# Reshaping a minibinder against a DinB-like protein

The target, a DinB-like domain-containing protein from an unclassified Treponema: MIKKVFMKSLAMNKMILRQFVESMSDQEINRRIRDYWTIYEHLEHLVETQEISLRRVEIFIEQESPAIVPFVPDETPNTPAIRKPVSELLQVFDSFRDKQLKLIGKAPKEVWRKVGTHGQYSNYSFEILLRHTLLHDSFHMARMEQLWIMKEEFLMELNSN

The starting binder, 63 residues long: RRRSRDPPDFDPDDPNFVEQALELFKRLLDYLKSNPGGDPRMQASEALIQDFLDNVMEFVYER

Co-folded model of the target and the binder:
């Protein structure tokens, strides 16, 4: 039953992301407020991390004791050499998410019982991996929403360590 | 100068990330409640907020 909830939520986030971004103008997506990330940069980041998320699902399936290496994103926004269209970014996100959903749906019960290693956890499970993927989706989409509709003085500052 | 950026990905031991996510949802909800109306952008935002809230609540409080 928990698998069905995760798969529904992961698939729903794909559709919500597309609907949200497709409703914005190019000006809205690219607007820079102070030195915050733009909506485009959040979308690009979500797309970039999907390959990592997919690889982690593969690791849980392939390895008896899955070893998860933390991802640390670049502290500066990428200087765009070639800017991909939003439609292409959404297509890439969908492709990676669909691959993840396929693997999760086919994952045998043994995968759900595996205990992975993580630098900060003694019990990093497949369930935790999926919860973190959902939280990561939600965090960036909520920030994109703030950037889209809030006046600058109401925007939350995000701390980095 | 401060720069907004994401916390490290897939670090669920970082209480600041979870706390930031909850605060982000709270501020977004408060803003939307202050701007009621028939604006189609606000209607789309309500669906996004509900999904974000469901995901965060499931992560923090329920399994």

The binder laid an opening loop and two helices against a largely helical site. There the target offered nonpolar side chains, including I16, L135, F139 and A142, alongside charged ones such as E127, R131 and E145. All structures and binding outcomes here were computed, and none was measured. A script chose the swaps, and each candidate was compared with the working design, the best up to that point.

## F10M and D13S

Swapping in F10M and D13S left predicted affinity about level. Binder F10 had rested against target R56, H132 and T133, whereas methionine only grazed F71 and H136. Serine 13 replaced aspartate's packing on target Y121 with hydrogen bonds to H118 and Y121. The pose shifted, and gains perhaps offset losses. Neither swap was kept.

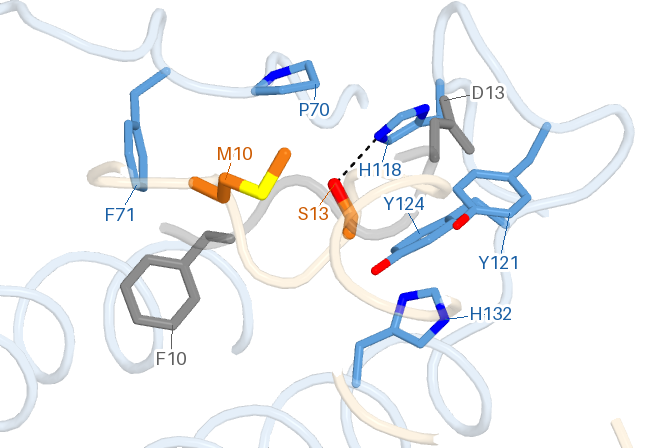
F10M and D13S near target F71, H118 and Y121, with old side chains gray, new ones orange and target residues blue. Here and below, any dashes link polar atoms that lie close in one sampled model; a bond that most other predictions lack is treated as absent in the text.

## D13E and L28A

With D13E and L28A, predicted affinity went down, and both were discarded. Binder D13 had touched target Y121, and L28 had lain against E145 and M150. The candidate had no reliable pose. Shortening leucine plausibly removed useful packing, though the glutamate could also have contributed.

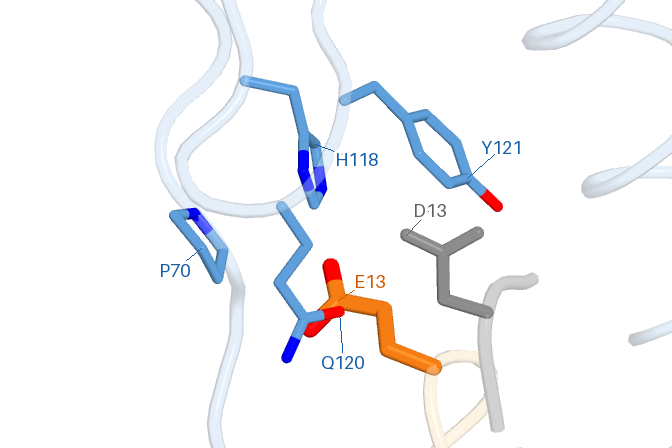
D13E overlaid on the earlier pose, near target H118, Q120 and Y121.

## P8F and P12D

The consequence of P8F and P12D was roughly preserved binding in the prediction. Phenylalanine 8 reached target R143 and L158, where proline had made no lasting contact. Aspartate 12 exchanged packing on Y121 and H132 for a salt bridge with R56 and contact with H136. The pose moved and other contacts disappeared, possibly cancelling these additions. The starting binder remained the working design.

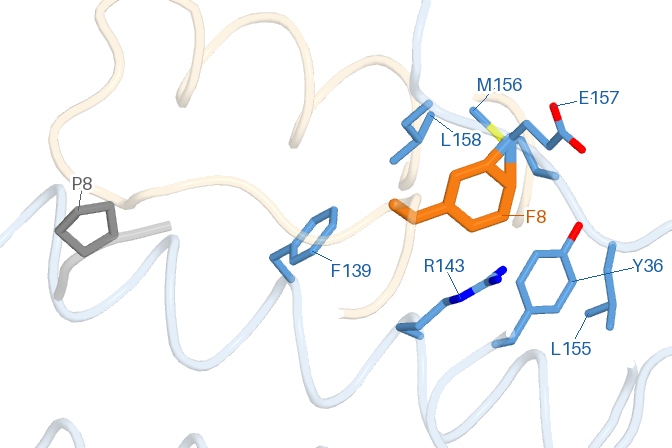
P8F near target F139, R143 and L158.

## N55R and V56A

In this model, N55R and V56A made the binder far better at binding. On its second helix, N55 had only brushed target S9, N13 and L134, while the longer arginine hydrogen-bonded to N13. Alanine 56 gave up most of valine's contact with L135. The pose shifted, and binder F25 gained target F139. Arginine's reach and alanine's smaller bulk may both have helped, and the pair entered the working design.

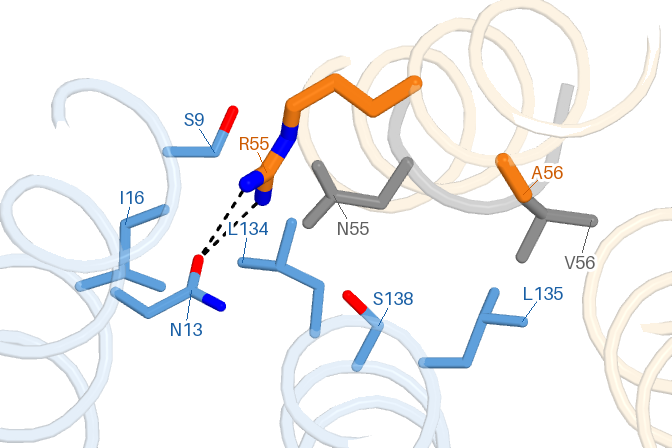
N55R and V56A near target S9, N13, L134 and L135.

## S45E and V60T

S45E and V60T weakened the predicted interaction and were dropped. Binder S45 had hydrogen-bonded to target E145. Glutamate touched F20 but put a negative charge beside E145, and binder R41 lost its salt bridge to that residue. Repulsion seemed the likelier cause, since threonine 60 sacrificed only a faint contact with R131.

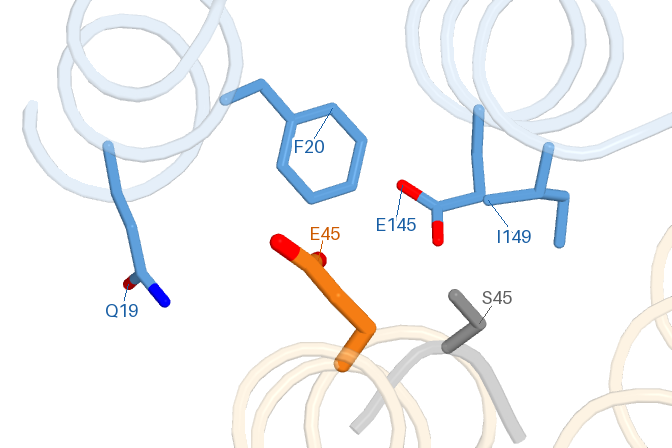
S45E near target F20 and E145.

## R3Q and F52L

The candidate carrying R3Q and F52L suffered a large loss of predicted affinity and was set aside. No dependable pose emerged. Binder R3 had scarcely reached target E75 and T76, but F52 had sat against S138, M141 and A142. Losing that broad aromatic ring was the more plausible problem.

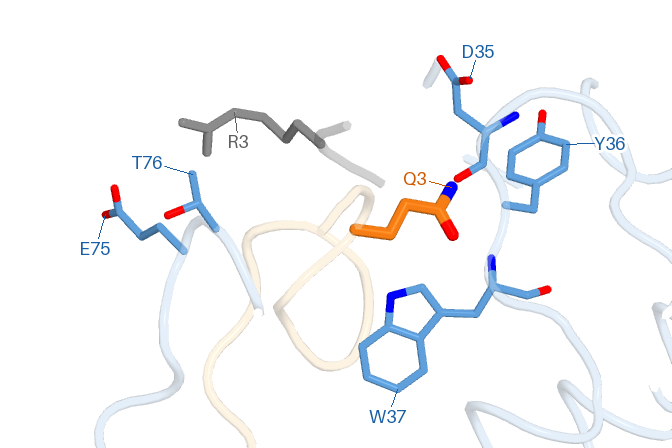
R3Q overlaid on the earlier pose, near target E75 and T76.

## R5M and F59L

Computed affinity stayed flat with R5M and F59L. Binder position 5 skimmed target D35 with either side chain. Leucine 59 lost phenylalanine's contact with R131 but retained F6 and L134, suggesting that a smaller nonpolar residue could serve this patch. The working design was unchanged.

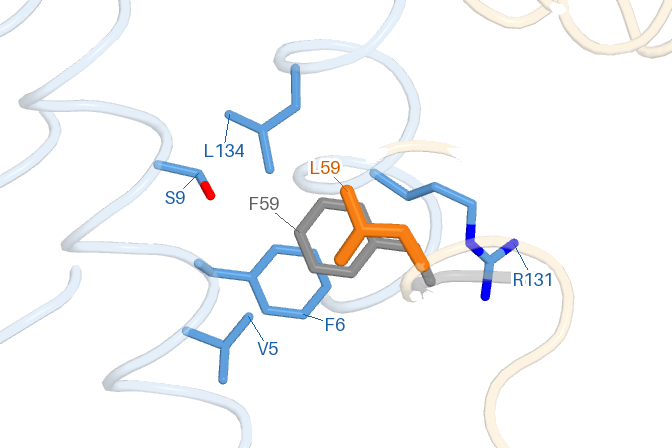
F59L near target F6, R131 and L134.

## D9Y and Y31W

D9Y and Y31W resulted in much the same predicted binding. Tyrosine 9 found target F71 and P73, where aspartate had held no consistent contact. Tryptophan 31 kept tyrosine's packing on F154 and added I149, while binder L28 traded F154 for Q146. The extra aromatic surface brought no clear benefit, and neither swap was retained.

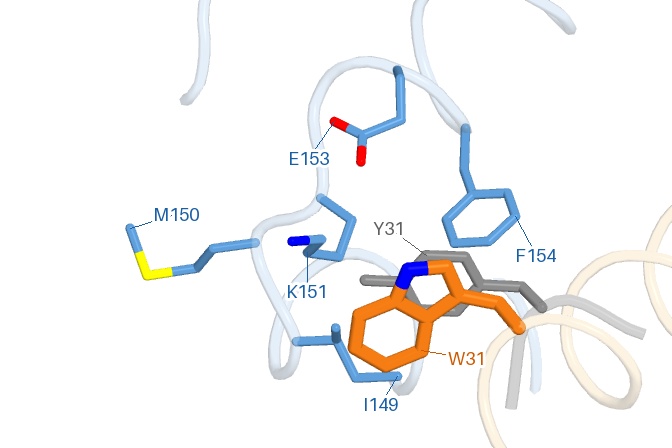
Y31W near target I149, M150 and F154.

## R27L and R63V

R27L and R63V appeared to leave the modelled binder no better or worse, and were not adopted. Leucine 27 lost arginine's hydrogen bond to the target's E157 backbone and its packing on L158. Valine 63 grazed E127, replacing an arginine that by then had no steady partner. Neither arginine seemed essential.

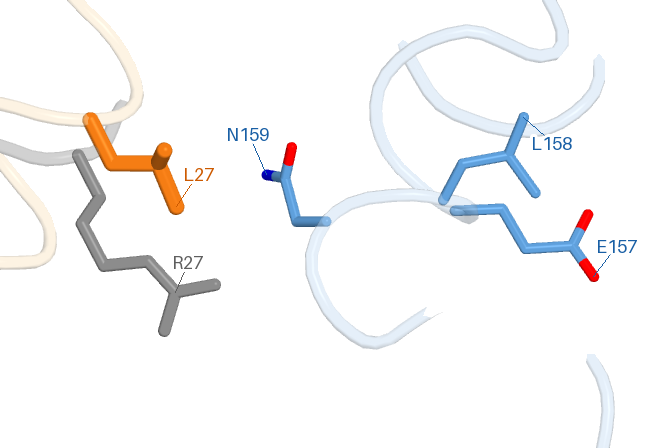
R27L near target E157 and L158.

## Y31V and R55H

Together, Y31V and R55H greatly weakened the predicted interaction, so neither went forward. Binder Y31 had packed against target F154, and R55 had hydrogen-bonded to N13. Both replacements were shorter and might have fallen short of those partners, but the pose was too uncertain to tell.

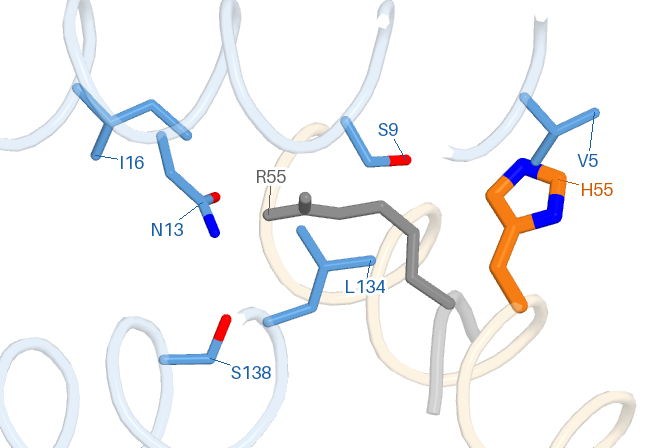
R55H near target S9, N13 and L134.

## F25E and I49S

F25E and I49S brought a steep loss of predicted affinity and were rejected. Binder F25 had covered target L135, S138, F139 and A142, with I49 also against A142. No trustworthy pose remained. Charged and polar replacements probably suited this greasy surface poorly, and may also have loosened the binder's own core.

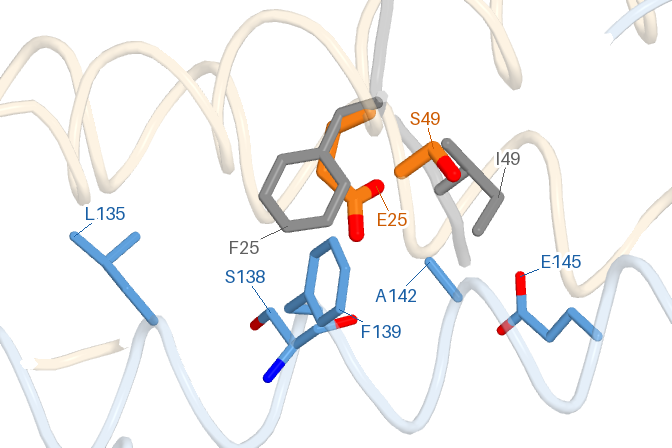
F25E and I49S near target L135, S138, F139 and A142.

## L28Y and F52L

Predicted affinity fell sharply with L28Y and F52L, and the working design stood. Binder L28 had contacted target A142 and F154, and F52 had contacted S138, M141 and A142. The new pose was unresolved. F52L had now appeared in two large losses, strengthening the case for phenylalanine, although tyrosine 28 might also have crowded the interface.

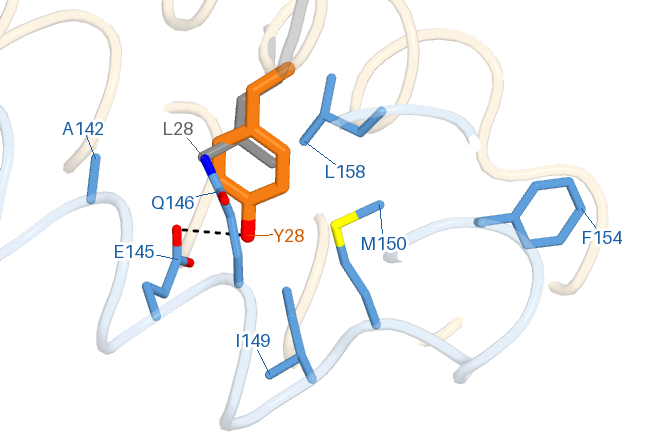
L28Y near target A142, Q146 and F154.

## R27W and R63H

The net effect of R27W and R63H was essentially unchanged predicted binding. Tryptophan 27 leaned on target Q146 in place of arginine's partners, E157 and L158. Histidine 63 made a hydrogen bond to E127 that arginine had lacked. Both positions again looked tolerant, and the swaps were left behind.

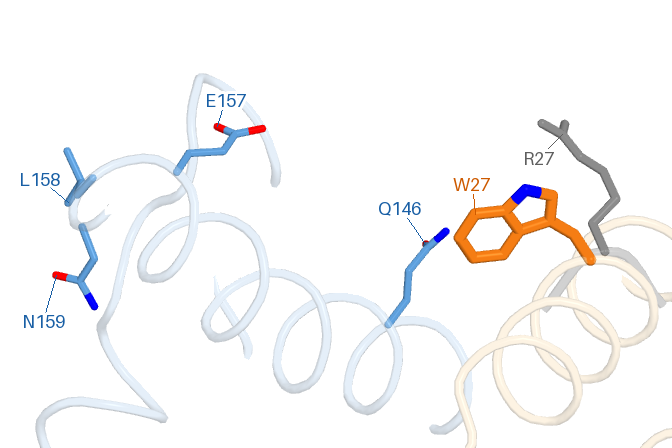
R27W near target Q146, E157 and L158.

## R5Q and L24A

In the model, R5Q and L24A left the binder much worse at binding, and both were discarded. Glutamine 5 lost only a marginal contact with target D35. Binder L24 had spanned F139, A142 and R143, but alanine reached just F139. Since position 5 had tolerated methionine, the lost leucine packing was the stronger suspect.

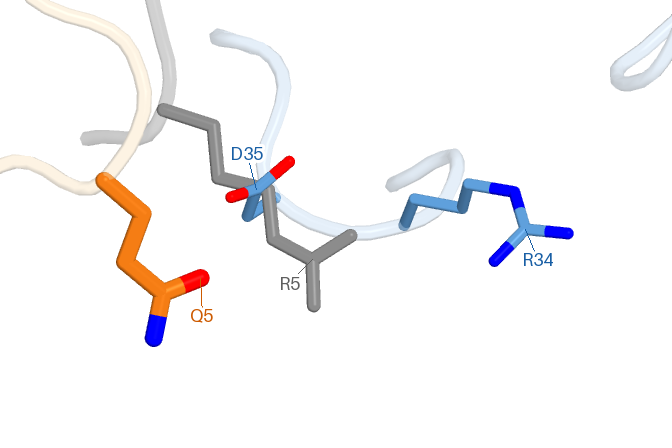
R5Q near target R34 and D35.

## R5H and F25S

R5H and F25S severely weakened the computed interaction, and neither was kept. The candidate lacked a credible pose. Binder R5 had hardly touched target D35, whereas serine 25 removed the ring lying across L135, S138, F139 and A142. As with F25E, this suggested a need for nonpolar bulk, though neither swap was tested alone.

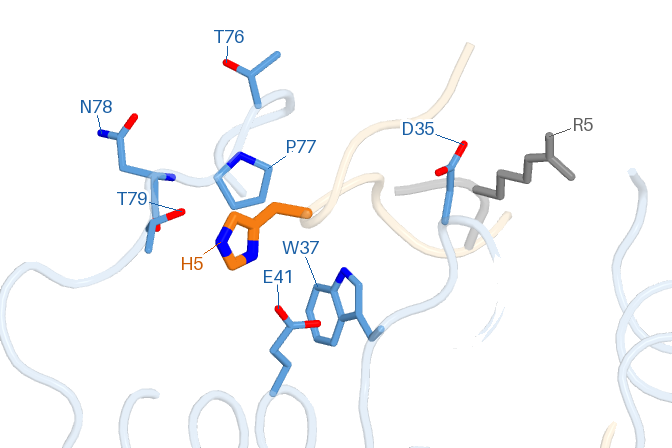
R5H overlaid on the earlier pose, near target D35 and W37.

## F10L and E62R

F10L and E62R gave a gain in predicted affinity. Binder F10 had no stable contact in the working design, but leucine settled against target F139. E62 had only brushed I2, while arginine packed against it and formed a salt bridge with E127. Better packing and a complementary charge could each have contributed, and both swaps were carried forward.

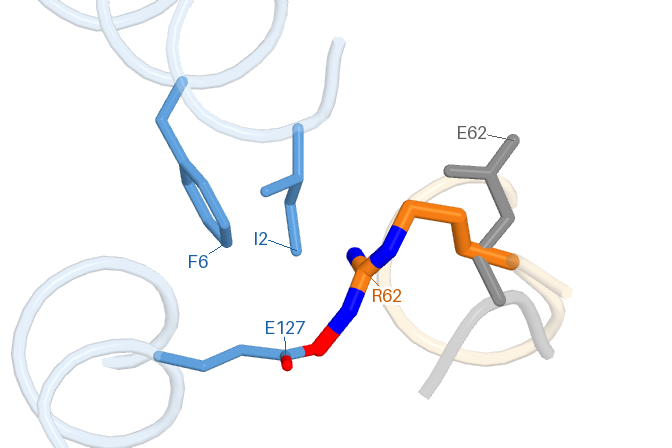
E62R near target I2, F6 and E127.

## D14A and L24Y

Predicted affinity went up with D14A and L24Y. Binder position 14 kept its hydrogen bond to target Y121, which used the backbone and needed no aspartate. Tyrosine 24 preserved leucine's packing on F139, A142 and R143 and added a hydrogen bond to Q146. That made tyrosine the more evident explanation, although removing a charge may have mattered too. Both joined the working design.

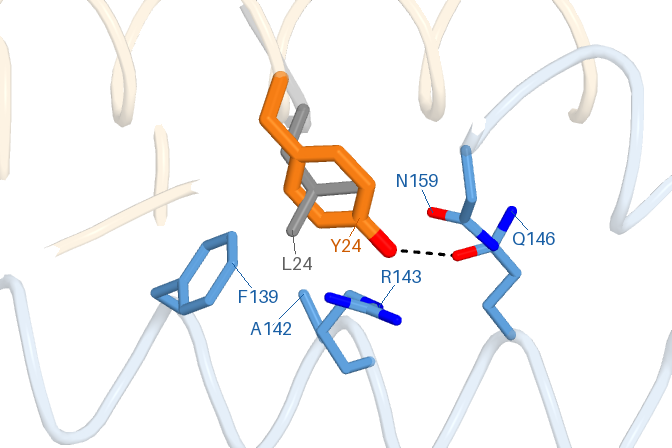
L24Y near target F139, A142, R143 and Q146.

## D6Q and D51F

The consequence of D6Q and D51F was stronger predicted binding. Binder position 6 merely grazed target W37 before and after. D51 had made little contact with M12 and I16, whereas phenylalanine packed on M12, a natural nonpolar partner for a ring. That match may explain the gain, though both swaps also removed negative charge. Both were kept.

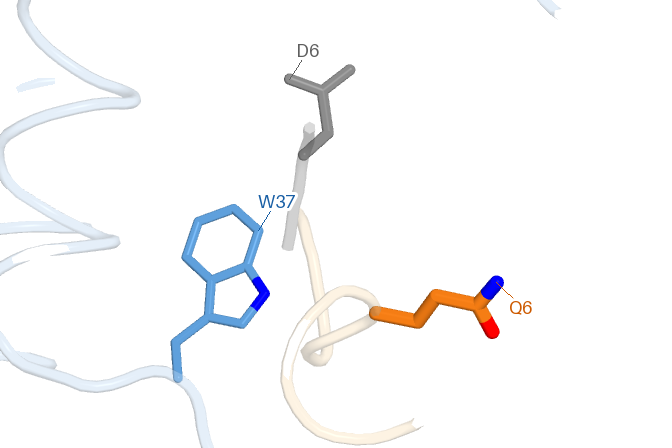
D6Q beside target W37.

## What the predictions favored

The best design combined D6Q, F10L, D14A, L24Y, D51F, N55R, V56A and E62R. It was predicted to bind far better than the starting binder, with a confidently modelled interface.

Its sequence: RRRSRQPPDLDPDAPNFVEQALEYFKRLLDYLKSNPGGDPRMQASEALIQFFLDRAMEFVYRR

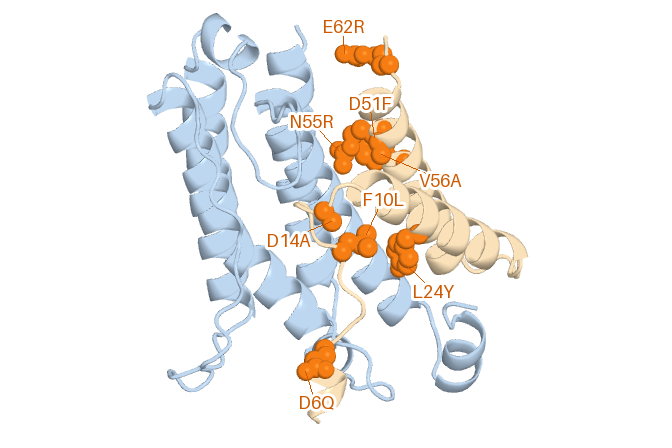
The final complex, with the target pale blue, the binder pale orange and side chains that differ from the start as orange spheres.

Because swaps came in pairs, preferences at single positions remained inferences. The predictions favored large hydrophobic side chains over the target's helical stretch from L135 to A142, supplied by binder F25 and F52. Binder Y24 added packing and a hydrogen bond to target Q146, with leucine at 28 alongside. Nonpolar residues also suited binder positions 10, 49, 51 and 59, while position 31 accepted either tyrosine or tryptophan.

Among polar side chains, the models favored a long hydrogen-bond donor at binder position 55, paired with alanine at 56. R55 ultimately bonded to target S9, N13 and S138. A small, neutral serine at 45 suited target E145. Arginine at 62 accompanied a gain, although its salt bridge to E127 was absent from the final model.

The predictions argued against shrinking binder positions 24 or 52, making 25 polar, moving 28 to alanine or tyrosine, and placing negative charge beside target E145. Binder positions 27 and 63 tolerated varied chemistry, but changing them brought no clear predicted gain.